A tyrosine on a strand of the target, flanked by a helix and an aspartate-bearing loop, offered a binder two things at once: a ring to lean against and a hydroxyl to hydrogen-bond with. That target was a universal stress protein from Burkholderiaceae, and its partner was an 87-residue helical minibinder.

The target sequence: MTGAAYSKIVVAVDGSSTSELAVDEAIRVASAGGATVLALYVVDTGTPMFDAGYYDPSQLQKAFEESGQRALQGAAQRLARAGVAHESRLVTAAAVPGDIGASINEAAREWGADLLVIGTHGRRGVRRLVLGSVAEAVIRQSTVPVLLVRGEAKND

The starting binder: SKEEIKQFRIAVLLVGLKKAIDKIEKMKEKDDEDLRTLSELREYFEEFRKNRKIDVKTIRKVYKFASDVLYDYGLMNMKNFLDDVFN

Predicted starting complex, target first:
Amino acid sequence: MTGAAYSKIVVAVDGSSTSELAVDEAIRVASAGGATVLALYVVDTGTPMFDAGYYDPSQLQKAFEESGQRALQGAAQRLARAGVAHESRLVTAAAVPGDIGASINEAAREWGADLLVIGTHGRRGVRRLVLGSVAEAVIRQSTVPVLLVRGEAKND
Amino acid sequence: SKEEIKQFRIAVLLVGLKKAIDKIEKMKEKDDEDLRTLSELREYFEEFRKNRKIDVKTIRKVYKFASDVLYDYGLMNMKNFLDDVFN
């Protein structure tokens, strides 16, 4: 009987080692209560990709989507190896251009998540934890608990 | 073809450089390291935007710089995409 545990967990995937740690934490929480995990990757379609002037935007978009699918495949494999029920979703239409956090919150709300798991990234080693615009937007807009997973500092 | 791959990599690199530039420009507070990074990003962006005959060695040097900057400023989805294109 797990009536107090989370049921539907969204984990944000971005292909980094920090997002892998976030997936591992989502696995730990999901295993405790038998939750389903949605691995979510948002394709970043911010302003620079639309108007650089001498490349095919649709070809770039497709390549970006393929990169996101590979990251999701990695997350799905980790979830499967852990025996965690899971889904994967690639978000290709931003809720607000250049605001990945808004897209995460919208997808989580629509899916009925009761927990969001996201990674954070250090800036220039350990001197300062940078709460990225994604994490800030998620925290500001979320209507459910947000679990922040710290990444390791990058050596200079 | 090799030339098609090179041009695609330059295009992705330009997008990555511009995204980093836009991120740093919007920061409320910038230290000297932020300003040096911004200056270097702008130089590479303008060079790559205007010059279609950049050698592969220079492209890879700027890729490594851009990838590190994207990581440092938390632009991880763009970093992942850039790394995929170059590796």
């Amino acid at each position: 009987m797990t009536g107090a545990a989370y049921s539907k967990i969204v984990v944000a995937v971005d292909g980094s080692s920090t997002s892998e740690l976030a997936v591992d934490e989502a696995i730990r929480v999901a295993s405790a209560g038998g939750a389903t995990v949605l691995a979510l990757y948002v394709v970043d379609t911010g302003t620079p990709m639309f108007d650089a002037g001498y490349y095919d935007p649709s070809q770039l978009q497709k390549a970006f989507e393929e990169s996101g699918q590979r990251a999701l495949q990695g997350a799905a494999q980790r979830l499967a190896r852990a025996g965690v029920a899971h889904e994967s979703r690639l978000v290709t239409a931003a809720a607000v251009p250049g605001d990945i956090g808004a897209s995460i919150n919208e997808a989580a709300r629509e899916w009925g998540a009761d927990l969001l798991v996201i990674g954070t990234h250090g800036r220039r080693g350990v001197r300062r934890l940078v709460l990225g615009s994604v994490a800030e937007a998620v925290i500001r807009q979320s209507t459910v608990p947000v679990l922040l997973v710290r990444g390791e500092a990058k050596n200079d | 073809s090799k030339e098609e791959i090179k041009q695609f990599r330059i295009a992705v690199l330009l997008v990555g450089l511009k995204k980093a530039i836009d991120k740093i420009e919007k920061m409320k507070e910038k230290d000297d390291e932020d300003l040096r990074t911004l200056s270097e990003l702008r130089e590479y962006f303008e060079e790559f935007r205007k010059n279609r005959k950049i050698d592969v060695k220079t492209i890879r040097k700027v890729y490594k710089f851009a990838s590190d900057v994207l990581y440092d400023y938390g632009l991880m989805n763009m970093k992942n995409f850039l790394d995929d294109v170059f590796n």

Every structure and binding effect described here was predicted by computation, and none was measured. At each step, a script mutated the best binder so far, which we will call the reference. Our tyrosine, for orientation, was target Y41.

## Step 1: E33Y

With E33Y, the modelled interaction got stronger. The glutamate, on the binder's second helix, had no lasting partner, whereas the tyrosine lay against target R123. An aromatic ring can shelter an arginine's flat end, which may explain the gain. This variant became the reference.

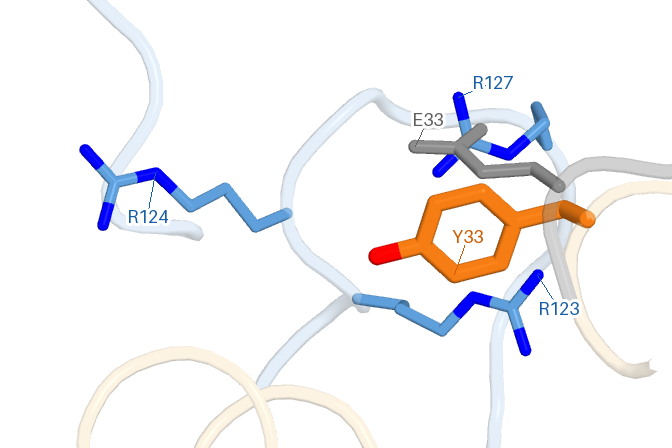
Binder mutation E33Y, with the old side chain in gray, the new one in orange, and target R123, R124 and R127 in blue. The close-ups each come from a single predicted structure, whose polar contacts are dashed; the description keeps to bonds found in a majority of the models.

## Step 2: K79E

K79E scored below the reference and was dropped. The lysine, on the binder's fourth helix, sat near target K154, so reversing its charge should have relieved a repulsion. But the glutamate found no steady partner, and binder K18 and D72 lost their packing against target P48 and R124, perhaps outweighing any relief.

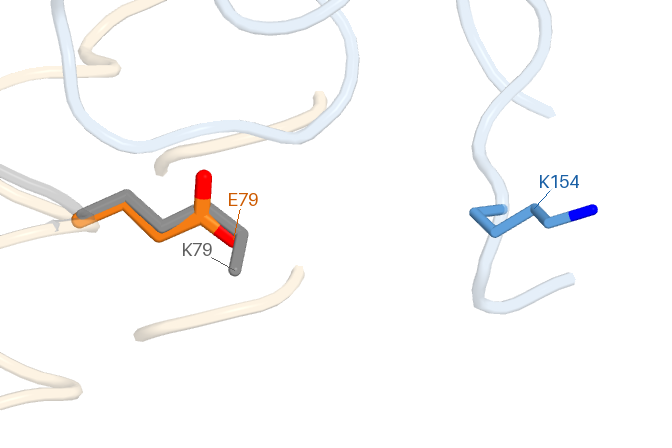
Binder mutation K79E beside target K154.

## Step 3: E29F

E29F left predicted binding about where it was. Neither side chain engaged the target from this binder loop, so the ring presumably had nothing to cover. Some contacts shifted elsewhere, and the reference stood.

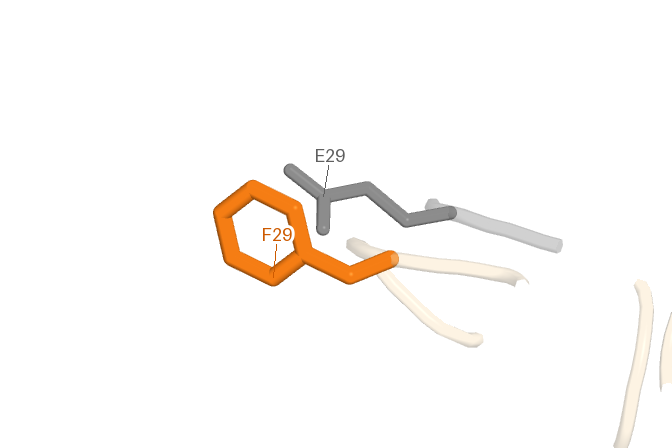
Binder mutation E29F, with no target residue near enough to draw.

## Step 4: D34Q and R52Y

The variant carrying D34Q and R52Y was predicted to bind far more weakly, and was discarded. Binder D34 had formed a salt bridge from the second helix to target R123, while R52, in a binder loop, had rested on target Y54. The mutant could not be placed reliably, so we cannot read its contacts. Losing the salt bridge was a plausible cause, but neither mutation was tested alone.

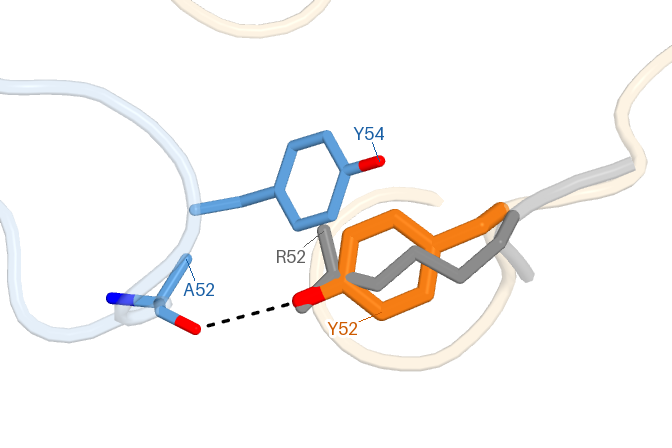
Binder mutation R52Y with target A52 and Y54.

## Step 5: M27Q

M27Q scored level with the reference and was not kept. Here was another binder loop position where neither residue held on to the target, which probably made the choice between greasy and polar unimportant.

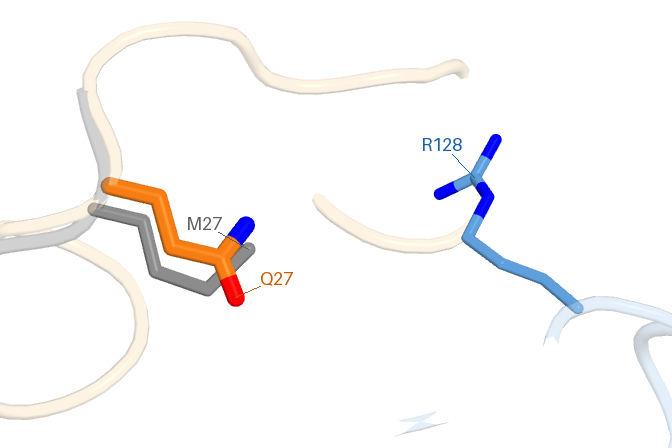
Binder mutation M27Q near target R128.

## Step 6: F8W and R52M

Together, F8W and R52M made the modelled interaction much weaker. On the binder's first helix, F8 had touched target Y55, L60 and A63; the larger tryptophan traded Y55 for Q59. The methionine still reached target Y54, while binder N77 and N80 lost hydrogen bonds to target Y41. Extra bulk may have shifted the binder, or the arginine's charge may have mattered. Neither mutation went forward.

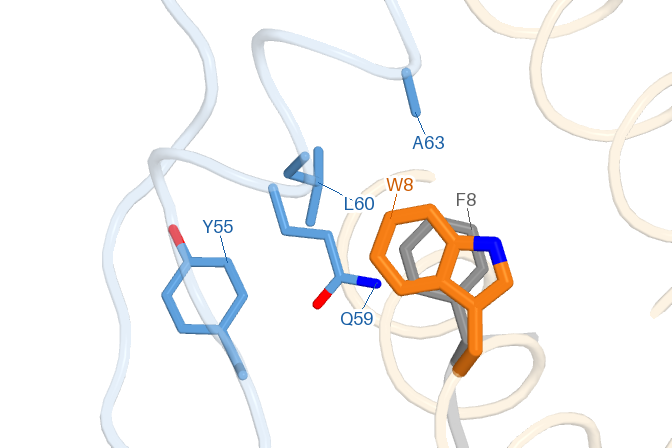
Binder mutation F8W among target Y55, Q59, L60 and A63.

## Step 7: A11N

A11N weakened predicted binding, so the alanine stayed. From the binder's first helix, its methyl group had only grazed target A52, Y54, Y55 and L60. Asparagine pressed against Y55 and hydrogen-bonded to the Y54 backbone, but binder N80 lost its bond to target Y41. A new hydrogen bond need not be a net gain: the amide has to shed water, and here it may also have lacked room.

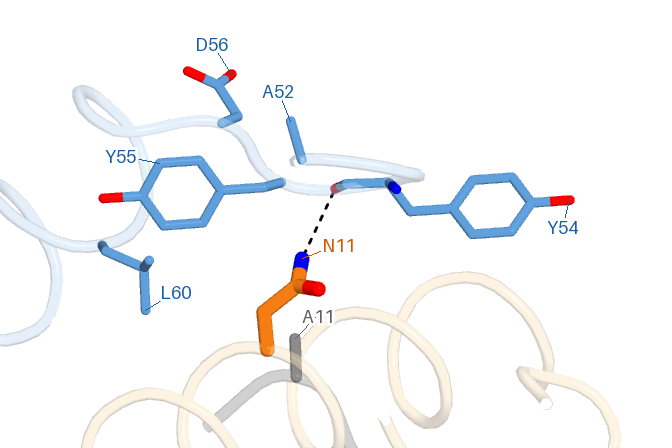
Binder mutation A11N with target A52, Y54, Y55, D56 and L60.

## Step 8: Q7I and M76R

The pair Q7I and M76R scored below the reference and was set aside. On the binder's first helix, isoleucine turned a faint contact with target Y54 into real packing. On the fourth, arginine kept methionine's contacts with target D14 and H121, adding a salt bridge to D14 and hydrogen bonds to target S16, H121 and the G119 backbone. These richer contacts did not explain the result, though burying a charge can be costly.

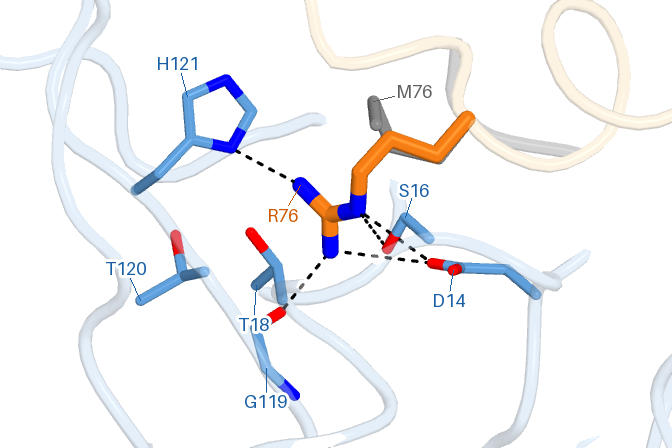
Binder mutation M76R with target D14, S16, G119 and H121.

## Step 9: E4R and F8W

With E4R and F8W, both on the first helix, the binder was predicted to bind more weakly. The glutamate had brushed target Y55, and the arginine made no stable contact. Tryptophan again exchanged target Y55 for Q59, and binder N77 again lost its backbone hydrogen bond to target Y41. The repetition cast suspicion on tryptophan without isolating it. The reference was unchanged.

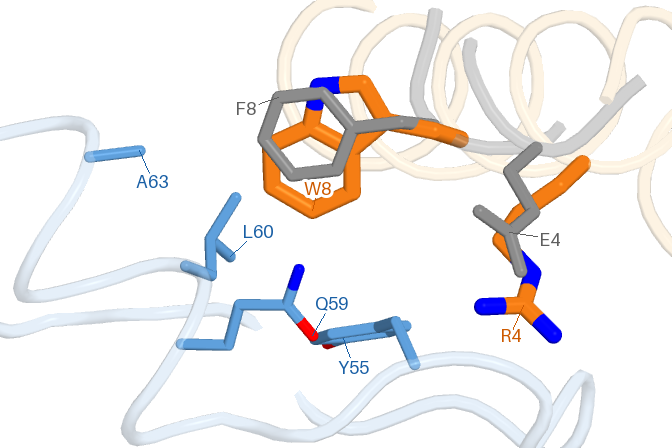
Binder mutations F8W and E4R with target Y55, Q59, L60 and A63.

## Step 10: N77I

The modelled interaction got weaker with N77I. This asparagine, on the binder's fourth helix, had nestled against target D14, Y41 and I100, hydrogen-bonding to the target's V42 backbone and, through its own backbone, to Y41. Isoleucine kept the packing and added target F64, but both bonds disappeared. The pocket apparently valued a polar partner above extra hydrophobic surface, and asparagine was retained.

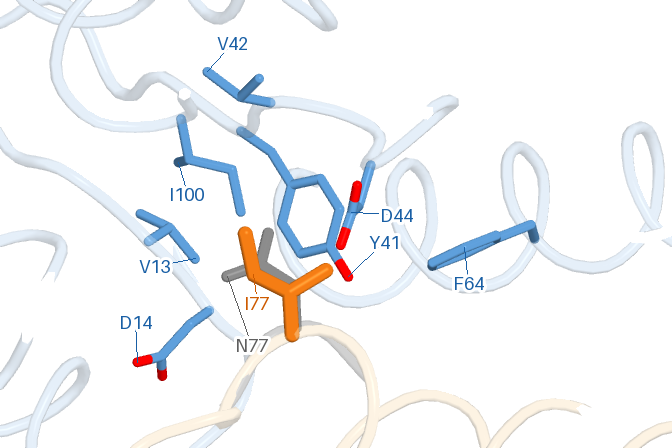
Binder mutation N77I with target D14, Y41, V42, F64 and I100.

## Step 11: D72A

D72A scored below the reference and went no further. From the binder's third helix, the aspartate had leaned on target R124 and hydrogen-bonded to its backbone. Alanine merely skimmed target R123, and binder D68 lost its salt bridge to R124 as well. This basic loop of the target seemed to prefer acidic neighbours.

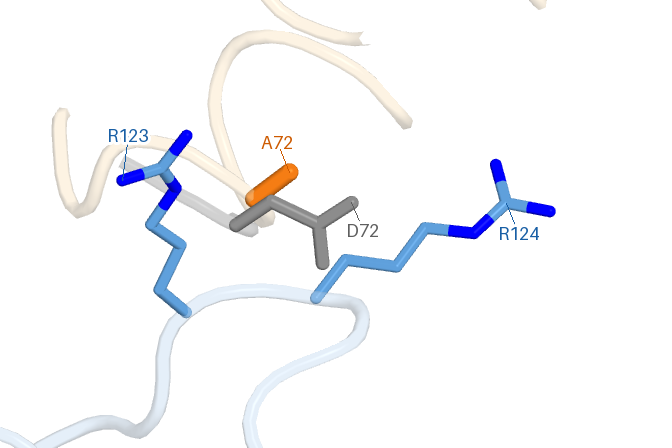
Binder mutation D72A beside target R123 and R124.

## Step 12: F8R

After F8R, predicted binding was far weaker. Where phenylalanine had covered target Y55, L60 and A63, arginine reached only A63, and binder M76 and N77 lost their packing on target D14. A charged side chain probably suited this largely hydrophobic patch poorly. The reference kept its phenylalanine.

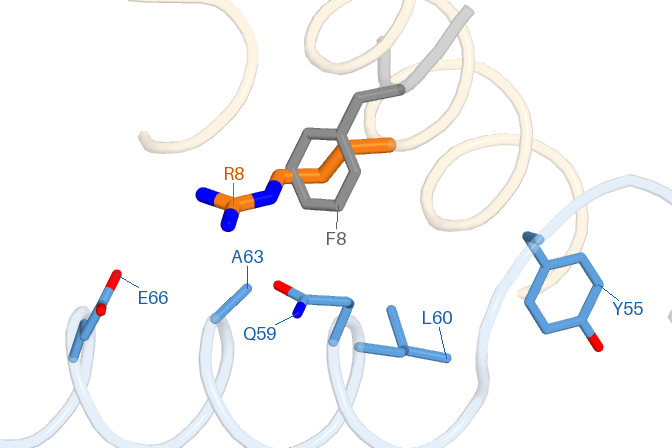
Binder mutation F8R with target Y55, Q59, L60, A63 and E66.

## Step 13: F48I

F48I made no appreciable difference to the modelled interaction and was not adopted. On the binder's second helix, F48 had hydrogen-bonded to target Y54 through its backbone, while isoleucine had no persistent contact. Binder L14 and V15 picked up target F50, possibly compensating.

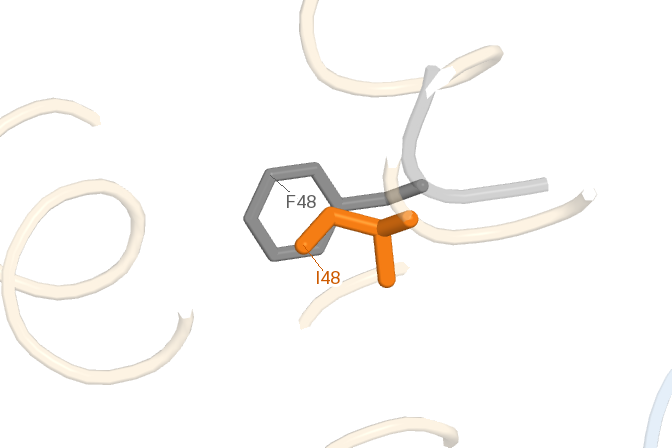
Binder mutation F48I, with no target residue close enough to show.

## Step 14: E4A and A11N

Combining E4A with A11N gave a binder predicted to bind more weakly. Position 4 lost its slight touch on target Y55. Asparagine, replacing the lightly contacting alanine, again bonded to the target's Y54 backbone, and binder N80 again lost its bond to target Y41. That echoed A11N alone, so E4A evidently provided no rescue, and the reference held.

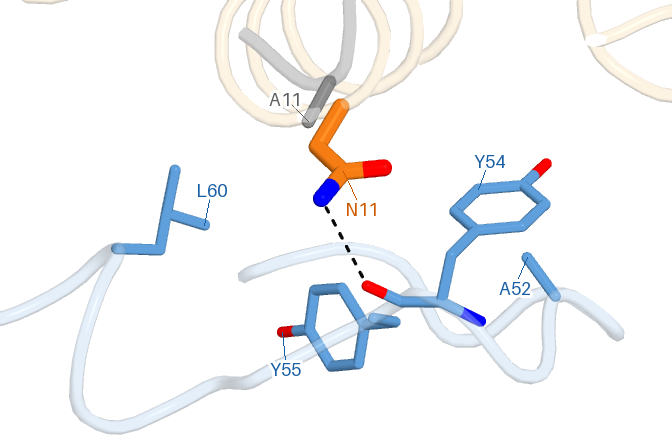
Binder mutation A11N with target A52, Y54, Y55 and L60.

## Step 15: K19Y

The K19Y variant was predicted to bind more tightly, and became the reference. The lysine, on the binder's first helix, had made a salt bridge with target D44. Tyrosine hydrogen-bonded to that aspartate and lay along target D44, T45 and G46. Binder K23 also gained a bond to the target's G98 backbone, and binder M78 met target T45. Keeping a polar link while covering more of the loop likely repaid the lost charge pair.

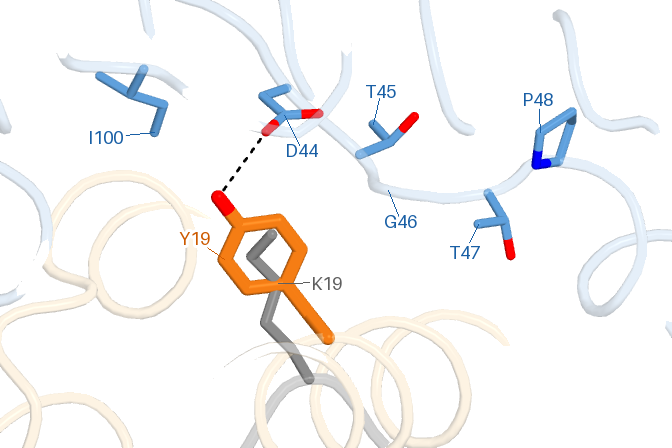
Binder mutation K19Y with target D44, T45, G46, T47, P48 and I100.

## Step 16: Y33E and F81E

Y33E and F81E together scored above the reference, and both were kept. The first restored the original glutamate, giving up the contact with target R123. On the binder's fourth helix, F81 had touched target A63 and F64; glutamate settled against target Y41, F64 and S67 and hydrogen-bonded to Y41. Binder V12 gained target F64, while binder N80 lost a bond to target S67. A carboxylate is a natural partner for a tyrosine hydroxyl, which may have helped, but F81E was never tested alone.

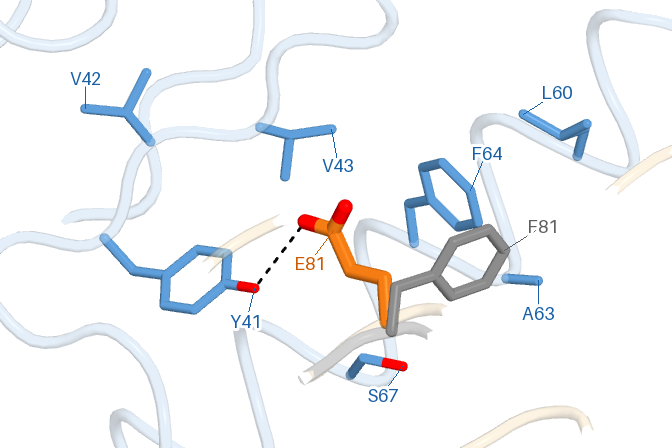
Binder mutation F81E with target Y41, A63, F64 and S67.

## What the target wanted

That last variant was the best overall. It differed from the start only by K19Y and F81E, and was predicted to bind far more tightly.

The final binder: SKEEIKQFRIAVLLVGLKYAIDKIEKMKEKDDEDLRTLSELREYFEEFRKNRKIDVKTIRKVYKFASDVLYDYGLMNMKNELDDVFN

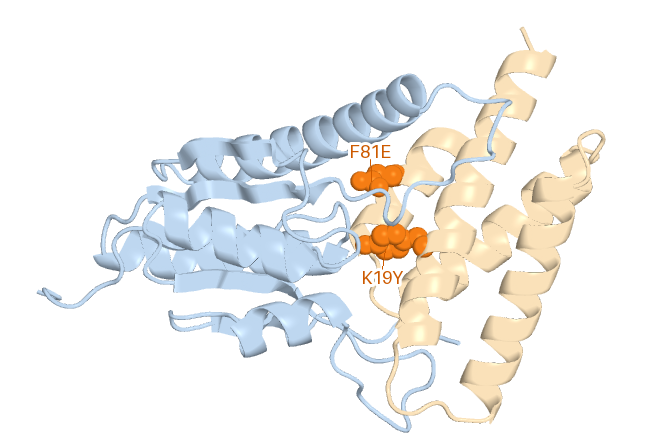
The whole final complex, with the target in pale blue, the binder in pale orange, and side chains that differ from the start as orange spheres.

So what should we take away? On the binder's first helix, the predictions favored phenylalanine at 8 against target L60 and A63, a small alanine at 11, and tyrosine at 19 along the target's D44 loop. On the fourth, they favored hydrogen-bonding side chains around target Y41: asparagine at 77 and, with less certainty, glutamate at 81, with M76 and K79 left in place. Facing target R123 and R124, they favored aspartate at binder position 72 and possibly 34. Tyrosine at 33 helped once, although the best design did without it.

The predictions argued against arginine at 8, asparagine at 11, isoleucine at 77 and glutamate at 79 and, from paired mutations only, against tryptophan at 8 and arginine at 76. Mutations in binder loop positions out of contact changed little. Above all, added contacts did not guarantee tighter predicted binding: the favored side chains seemed to be those matching the size and polarity of the patch they faced.